# Antibody recognition of a helical surface on prephenate dehydrogenase

The binder covers a helical face of prephenate dehydrogenase from Pseudomonadota, where charged side chains lie among aromatic and aliphatic ones. All structures and binding effects described here are computed, and none has been measured.

Target sequence: MHDSVIDRLNDTLKELYHQAIDADKKLAALRAKGQAKFSAVLREDSDFITHADHFMPYVAELAEELELLSSSSEAEYQALLTRMVHKIQLLATTLGQFMRLD

Starting antibody Fv: VH: EVQLVQSGAEVKEPGSSVKVSCKASGGSLSDYAFSWVRQAPGQGLEWMGVIIPIRGTTNYAQKFQGRVTITADESTTTVYMELSSLRSDDTALYYCARQDYIGGPSFLFFVPFDPWGQGTLVTVSS VL: AIRMTQSPSSLSASVGDRVTITCRASQSIKNDLNWYQQKPGKAPKVLIYGAKYLQSGVPSRFSGSGSGTDFTLTISRLQPEDFATYYCQQTRKLPLSFGGGTKVEIK

Predicted complex (target, then binder):
């Protein structure tokens, strides 16, 4: 039962990994032109522990949490899943908005 | 620019062992997983196994289970593959290849092998 | 183990041709497929990962498609430097496995 949820989350993270590669390349290009000077790509009040100036570290945090979810107790599973889904939605939205910027 | 530099070619007798080294120029092994892949003359690519140094875990293809050992030395940023009980059909070019390890073994399987080492020819005399 | 069957095993084509190489998995691997290029005497180089994503630095004439069991690598305008052997790799389940390879020769 949990295996199908884990598989779906894994597929989602693979997509975010690809998007983060592209986004981080775009960020590097903008920074080479002096056009992106922010110290973090997500707000400090997000549920992420990571506070980074590019996207891949946030994907890495989620990948670790997926392994924790797969080995979590039944008591911890729903809370962890709920937080992961929220964090995934935030990261995906932020990546999409960033990639649409000229 | 990370490079994987492998030890030189070897000629071995049947029944002996070979240990091939793979040195990563990027400083630390802890962000990566390393696979070994071999290619017999004129043949395709054959996956042998993987090590995830930060987890201390390995996984080997069943064909090589019991004969292959993959290890890592963080202090020298070097990964090793040892193959024992060599036979003539173990004659092959042996590659190490790196994968970004960004979390959990489940995610690792999506990430491609990049870079590859230059290959080490192991010849087992018949 | 998941068997990967590539076709054709070899082909000859002219510069400028569209080249298509196929790879079939013995069971569904969803999108967990990579494509590698190997030139004589050299290590393999990744072209495509996750069935369709182009690796950084790889020319856009290379593209990947497919999902489930049937996958295709396409070279839209073959160049002289594309003479090589191409391998697919499934990354869905251990043991990882490669296709048998497709040798592309320039006429």
């Amino acid at each position: 039962m949990h295996d199908s949820v884990i598989d779906r989350l894994n597929d989602t993270l693979k997509e975010l990994y690809h998007q983060a590669i592209d986004a981080d390349k775009k960020l590097a290009a903008l920074r080479a032109k002096g056009q992106a000077k922010f110290s973090a790509v997500l707000r400090e009040d997000s549920d992420f522990i990571t506070h980074a100036d590019h996207f891949m570290p946030y994907v890495a945090e989620l990948a670790e949490e997926l392994e924790l979810l797969s080995s979590s107790s039944e008591a911890e599973y729903q809370a962890l899943l709920t937080r992961m889904v929220h964090k995934i939605q935030l990261l995906a939205t932020t990546l999409g908005q960033f990639m649409r910027l000229d | 620019e990370v490079q994987l530099v492998q030890s030189g070619a070897e000629v071995k007798e049947p029944g002996s062992s070979v240990k091939v080294s793979c040195k990563a120029s990027g400083g630390s092994l802890s962000d990566y997983a390393f696979s070994w892949v071999r290619q017999a003359p004129g043949q395709g690519l054959e996956w042998m196994g993987v090590i995830i140094p930060i987890r201390g875990t390995t996984n080997y293809a069943q064909k090589f289970q019991g004969r292959v050992t993959i290890t890592a030395d963080e202090s020298t940023t070097t990964v090793y593959m040892e193959l024992s009980s060599l036979r003539s059909d173990d004659t092959a070019l042996y590659y190490c290849a790196r994968q970004d390890y960004i979390g959990g073994p489940s995610f690792l399987f999506f990430v491609p092998f990049d870079p590859w080492g230059q290959g080490t020819l192991v010849t087992v005399s018949s | 183990a998941i068997r990967m069957t590539q076709s054709p095993s070899s082909l000859s084509a002219s510069v400028g041709d569209r080249v298509t190489i196929t790879c079939r998995a013995s069971q569904s691997i969803k999108n967990d497929l990579n494509w590698y290029q190997q030139k004589p005497g050299k290590a393999p180089k990744v072209l495509i990962y996750g069935a369709k994503y182009l690796q950084s630095g790889v020319p856009s004439r290379f593209s990947g498609s497919g999902s489930g069991t049937d996958f295709t690598l396409t070279i839209s305008r073959l160049q002289p430097e594309d003479f090589a052997t191409y391998y697919c790799q499934q990354t869905r389940k251990l043991p990882l496995s490669f296709g048998g390879g497709t040798k592309v020769e320039i006429k």

Numbering runs sequentially along each chain. Antibody residues are marked heavy-chain or light-chain, and unmarked residues belong to the target. Each round mutates the reference, the best design so far, and is compared with it.

## Round 1

Heavy-chain I102L, in CDR-H3, is predicted to diminish binding. Isoleucine rests against Tyr17 and Ala60, while leucine, which branches farther from the backbone, touches Tyr17 and Met56. Hydrogen bonds from heavy-chain Ser106 to Glu67 and from light-chain Tyr49 to His18 disappear, which may outweigh the new packing.

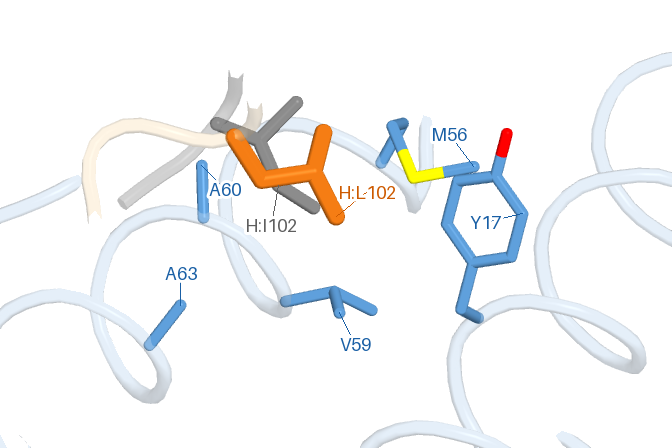
Heavy-chain I102L near Tyr17, Met56 and Ala60, with the old side chain gray, the new one orange and target residues blue. The close-ups each come from a single predicted structure, whose polar contacts are dashed; the text goes by what most predictions agree on, which may be fewer bonds.

## Round 2

With heavy-chain I102L and P105I plus light-chain Y53W, predicted binding is improved. Heavy-chain Leu102 now spans Tyr17, Met56 and Ala60, and heavy-chain Ile105 hydrogen-bonds to Glu67 through its backbone, where proline only packed. In CDR-L2, light-chain Trp53 gives up tyrosine's hydrogen bond to Glu15 but lies across Lys14, Glu15 and His18. No mutation can be credited alone, and all three enter the reference.

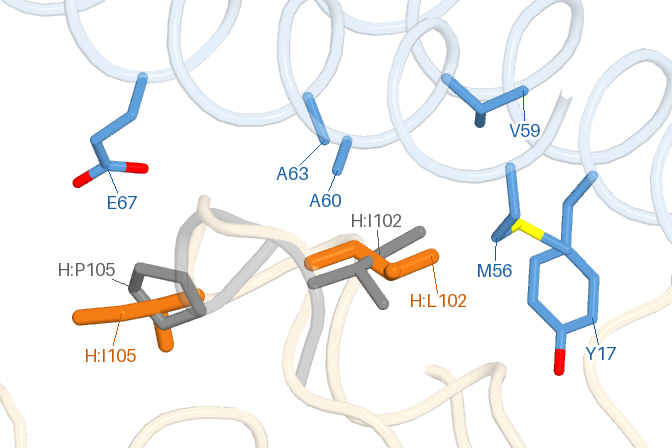
Heavy-chain I102L and P105I near Tyr17, Met56, Ala60 and Glu67.

## Round 3

Heavy-chain F110W, in CDR-H3, is predicted to boost binding and is carried forward. Phenylalanine touches Lys14 and Tyr17. Tryptophan also reaches Leu13 and Ala63 and hydrogen-bonds to Asn10, so its larger ring and polar nitrogen both plausibly help. The antibody also shifts on the target, and heavy-chain Ser106 finds a hydrogen bond to Asn10.

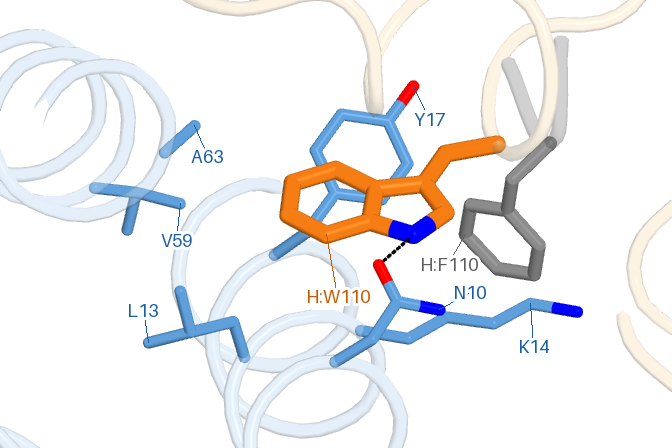
Heavy-chain F110W among Asn10, Leu13, Lys14, Tyr17 and Ala63.

## Round 4

Heavy-chain S106N comes out behind in the prediction. Asparagine preserves serine's hydrogen bond to Asn10 and adds packing against Asn10 and Leu66. However, heavy-chain Phe107 leaves Ala60 and Ala63, and light-chain Asp32 sits close to the like-charged Asp11. The larger side chain may unsettle its surroundings.

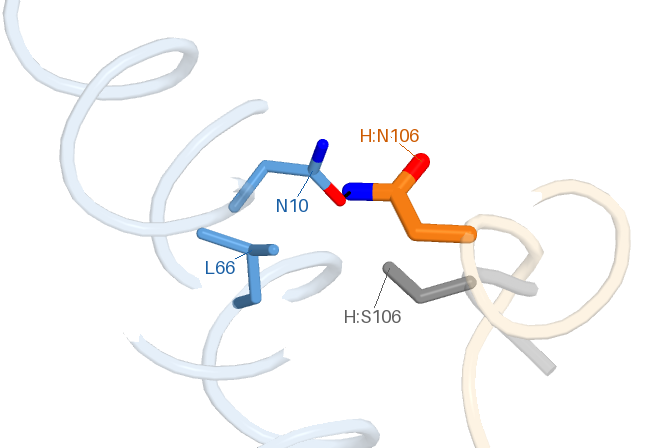
Heavy-chain S106N beside Asn10 and Leu66.

## Round 5

Light-chain N31D, in CDR-L1, leaves predicted binding essentially unchanged and is not retained. Hydrogen bonds to Lys14 give way to a salt bridge, apparently an even trade, perhaps because light-chain Asp32 already pairs with that lysine in the starting design.

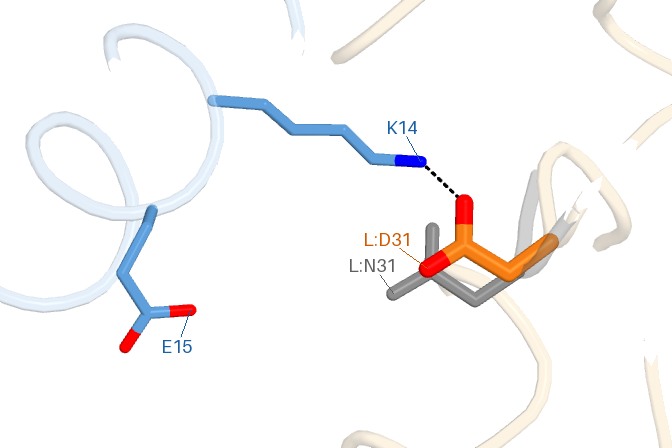
Light-chain N31D beside Lys14 and Glu15.

## Round 6

Light-chain G50P comes out about level in the prediction, so the reference stands. Glycine only grazes Lys14, whereas proline packs against Lys14 and His18. The gain may be offset as light-chain Asn31 loses a hydrogen bond to Lys14 and light-chain Tyr49 leaves Ile21.

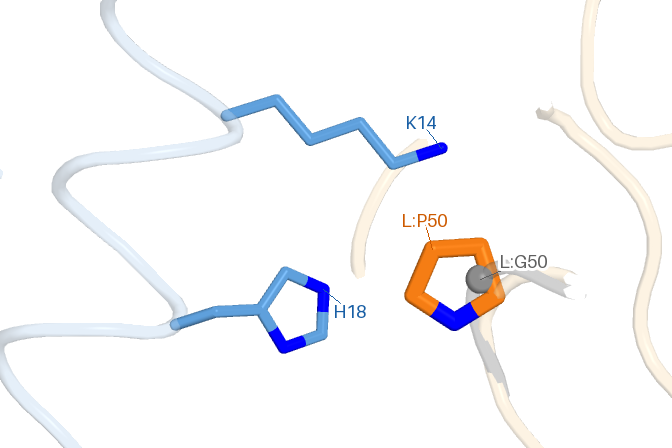
Light-chain G50P beside Lys14 and His18.

## Round 7

Together, heavy-chain G104S, S106N and V111A are predicted to diminish binding sharply. Heavy-chain Ser104 replaces glycine's backbone hydrogen bond to Glu64 with one to the backbone of Ala63. Heavy-chain Asn106 fails to keep the bond to Asn10, and heavy-chain Ala111 scarcely reaches Tyr17, against which valine packed. CDR-H3 seems to loosen at several points.

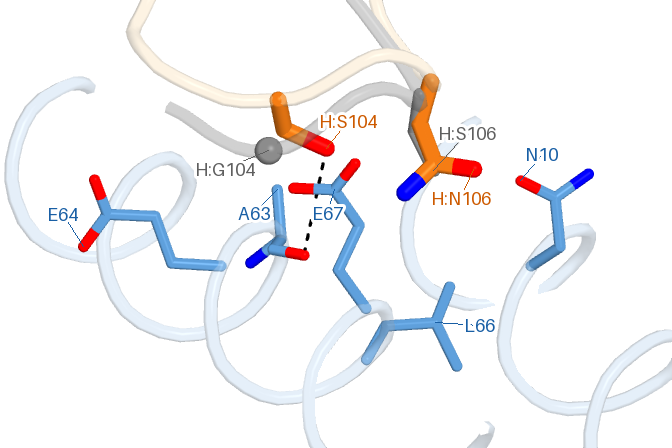
Heavy-chain G104S and S106N near Asn10, Ala63, Glu64 and Glu67.

## Round 8

For heavy-chain G104S and S106N with light-chain S56L, predicted binding is greatly reduced. Both mutated heavy-chain residues bond to the backbone of Ala63, abandoning the bonds to Glu64 and Asn10. Light-chain Leu56 merely brushes Lys25, as serine did. The heavy-chain pair shared with round 7 is the likely liability.

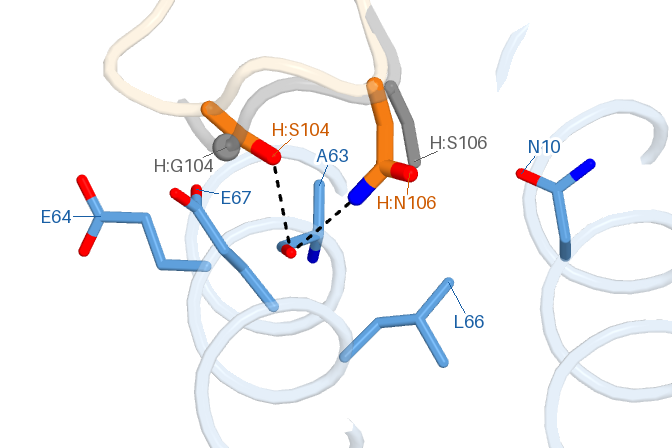
Heavy-chain G104S and S106N near Asn10, Ala63 and Glu64.

## Round 9

Heavy-chain T57I, L108T and W110F with light-chain W53Y come out behind in the prediction. The first two positions make no lasting target contact before or after. Light-chain Tyr53 regains its bond to Glu15, but heavy-chain Phe110 keeps only Lys14 and Tyr17, and the shifted antibody loses hydrogen bonds to Asn10 and Glu64. This is consistent with round 3, though no mutation is isolated.

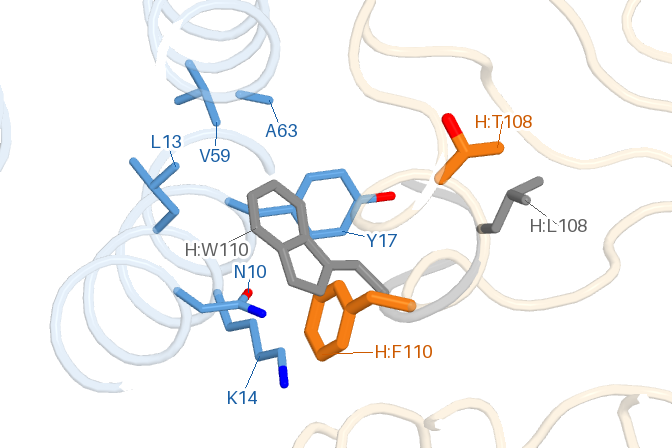
Heavy-chain W110F and L108T, with Asn10, Leu13, Lys14 and Tyr17.

## Round 10

Heavy-chain V111E is predicted to diminish binding severely. Valine packs against Tyr17, and a carboxylate is probably costly in that nonpolar contact. The variant cannot be placed reliably on the target, so its contacts are unknown.

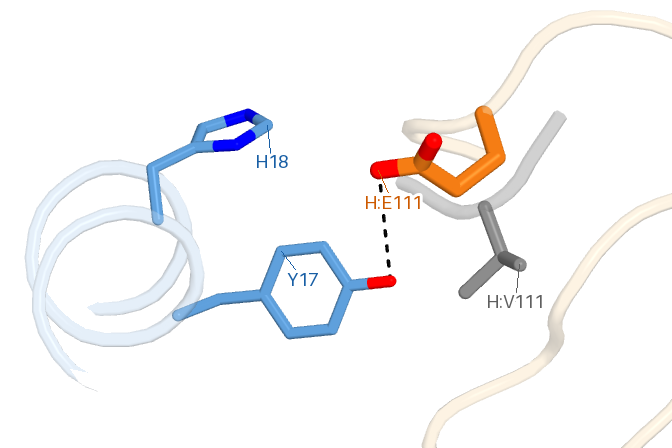
Heavy-chain V111E near Tyr17 and His18.

## Round 11

Heavy-chain G103P and G104E with light-chain Y49F come out far behind in the prediction, with no dependable binding geometry. The glycines lie by Ala60 and Glu64, where proline could restrict the loop and glutamate could meet repulsion. Light-chain Tyr49, a framework residue against His18 and Ile21, also loses its hydroxyl, so the cause remains uncertain.

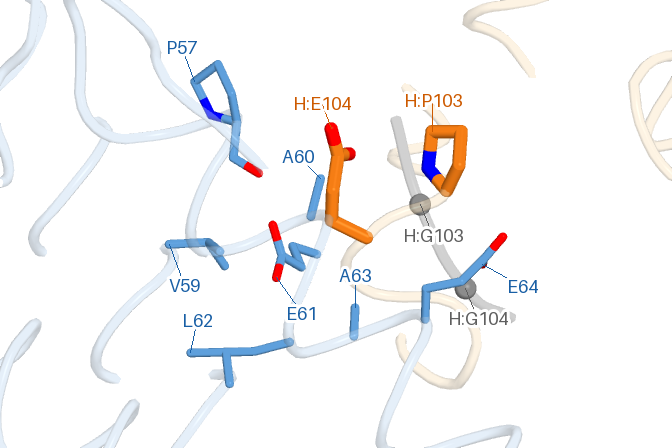
Heavy-chain G103P and G104E, laid onto the reference pose, near Ala60, Ala63 and Glu64.

## Round 12

With heavy-chain V111F, predicted binding is strongly reduced, and the arrangement of the complex is uncertain. Phenylalanine is nonpolar, like the valine that touches Tyr17. Taken with round 10, this suggests that the position has little room for a long or bulky side chain.

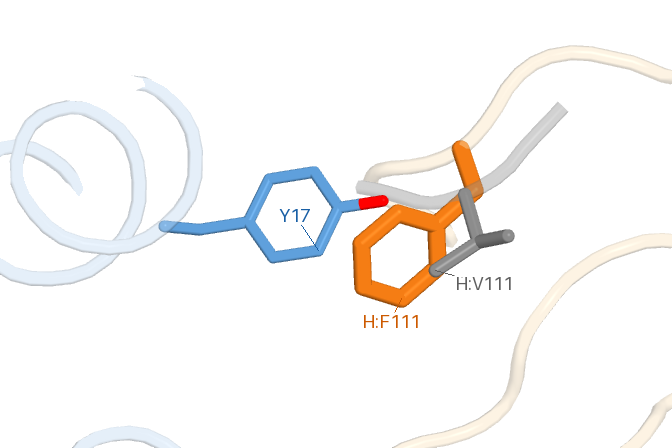
Heavy-chain V111F beside Tyr17.

## Round 13

Heavy-chain G104D and V111G with light-chain N31D and Y49D are predicted to diminish binding drastically, and no reliable complex emerges. The mutations remove side chains that packed against Tyr17, His18 and Ile21 and add negative charge toward a largely acidic surface. Light-chain N31D was neutral alone, so suspicion falls on the others.

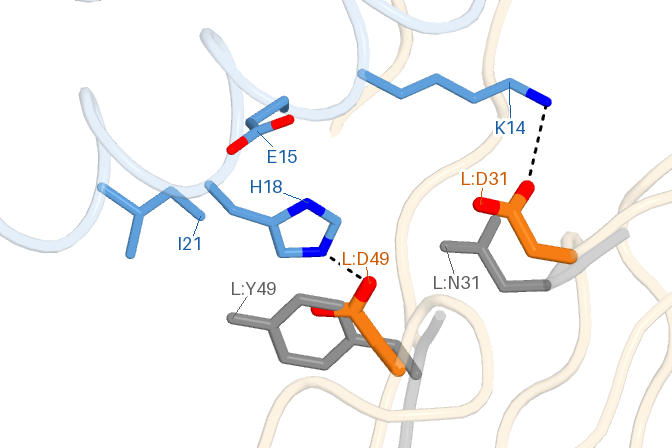
Light-chain Y49D and N31D near Lys14, Glu15, His18 and Ile21.

## Round 14

Heavy-chain G104S, L108A and V111A with light-chain S56L come out ahead in the prediction and form the new reference. The antibody settles into a different position. Heavy-chain Ser104 packs on Ala63 and bonds to Glu67 in place of glycine's bond to Glu64, while light-chain Leu56 now rests on Ile21 and Lys25.

Neither new alanine holds a steady contact, but heavy-chain Asp100 and Leu102 engage Tyr17. The smaller side chains may let the loop reseat. Three of these mutations appeared in round 7 or 8 alongside heavy-chain S106N, so their value seems to depend on context.

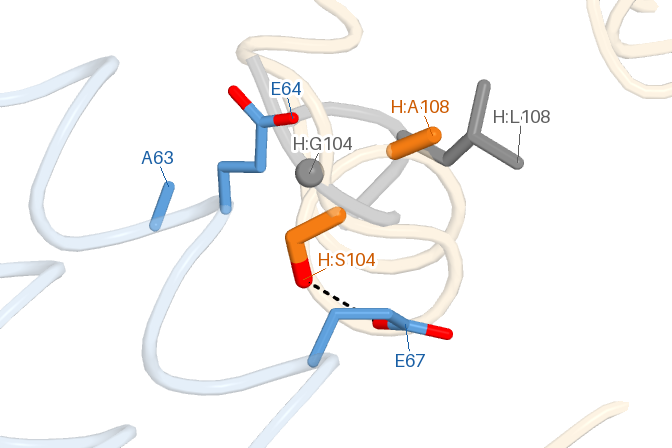
Heavy-chain G104S and L108A, with Ala63, Glu64 and Glu67.

## Round 15

For heavy-chain W110M with light-chain D32H, Y49P and L56Y, predicted binding is greatly reduced, and the new contacts cannot be established with confidence. The mutations remove aromatic packing around Tyr17, a salt bridge to Lys14 and a hydrogen bond to His18, and alter the residue covering Ile21 and Lys25. Any of these could contribute.

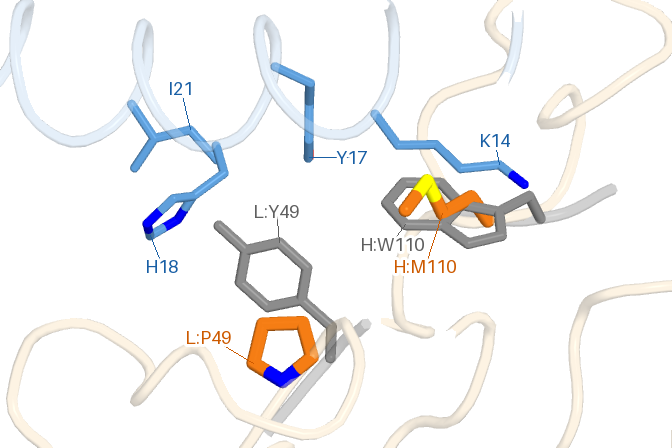
Heavy-chain W110M and light-chain Y49P, laid onto the reference pose, near Lys14, Tyr17, His18 and Ile21.

## Round 16

Heavy-chain S104N and W110F with light-chain W53Y come out far behind in the prediction. Heavy-chain Asn104 bonds to the backbone of Ala63 instead of Glu67, while heavy-chain Phe110 keeps Lys14 and Tyr17 and adds His18. Light-chain Tyr53 bonds to Glu15 but no longer covers Lys14, and light-chain Tyr49 loses its hold on Tyr17 and His18. These losses may add up, though the contacts do not fully explain so large a drop.

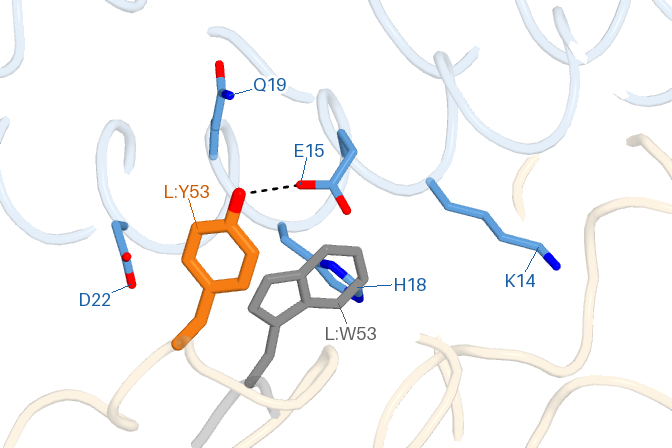
Light-chain W53Y near Lys14, Glu15 and His18.

## The resulting design

The round 14 design is the best overall, with a confidently modelled interface and predicted binding far better than at the start. It carries heavy-chain I102L, G104S, P105I, L108A, F110W and V111A, and light-chain Y53W and S56L.

Final sequence: VH: EVQLVQSGAEVKEPGSSVKVSCKASGGSLSDYAFSWVRQAPGQGLEWMGVIIPIRGTTNYAQKFQGRVTITADESTTTVYMELSSLRSDDTALYYCARQDYLGSISFAFWAPFDPWGQGTLVTVSS VL: AIRMTQSPSSLSASVGDRVTITCRASQSIKNDLNWYQQKPGKAPKVLIYGAKWLQLGVPSRFSGSGSGTDFTLTISRLQPEDFATYYCQQTRKLPLSFGGGTKVEIK

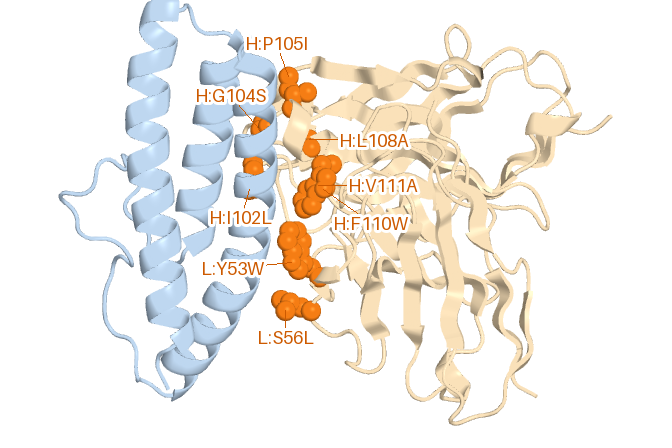
The final complex, with the target pale blue, the binder pale orange and side chains that differ from the start as orange spheres.

## What this target wants from a binder

The predictions favor nonpolar cover around Tyr17 from heavy-chain Leu102, Phe107 and Trp110 and light-chain Tyr49, supported by a hydrogen bond from heavy-chain Asp100. Tryptophan at heavy-chain 110 is the only improvement shown by a single mutation. Light-chain Trp53 extends the cover over Lys14, Glu15 and His18, and light-chain Leu56 reaches Ile21 and Lys25.

At the polar margins, the favored design uses small hydrogen-bonding residues, with heavy-chain Ser104 bonding to Glu67 and heavy-chain Ser106 to Asn10. It also matches charges, pairing light-chain Asp32 with Lys14, light-chain Lys30 with Asp7 and Asp11, and light-chain Arg92 with Asp7.

The predictions argue against glutamate or phenylalanine at heavy-chain 111, where valine or alanine can serve, and against asparagine at heavy-chain 106. Acidic residues at heavy-chain 104 and replacements of light-chain Tyr49 also fare poorly, though both are tested only in combinations. An added contact seems to help only when the surrounding interface stays well seated.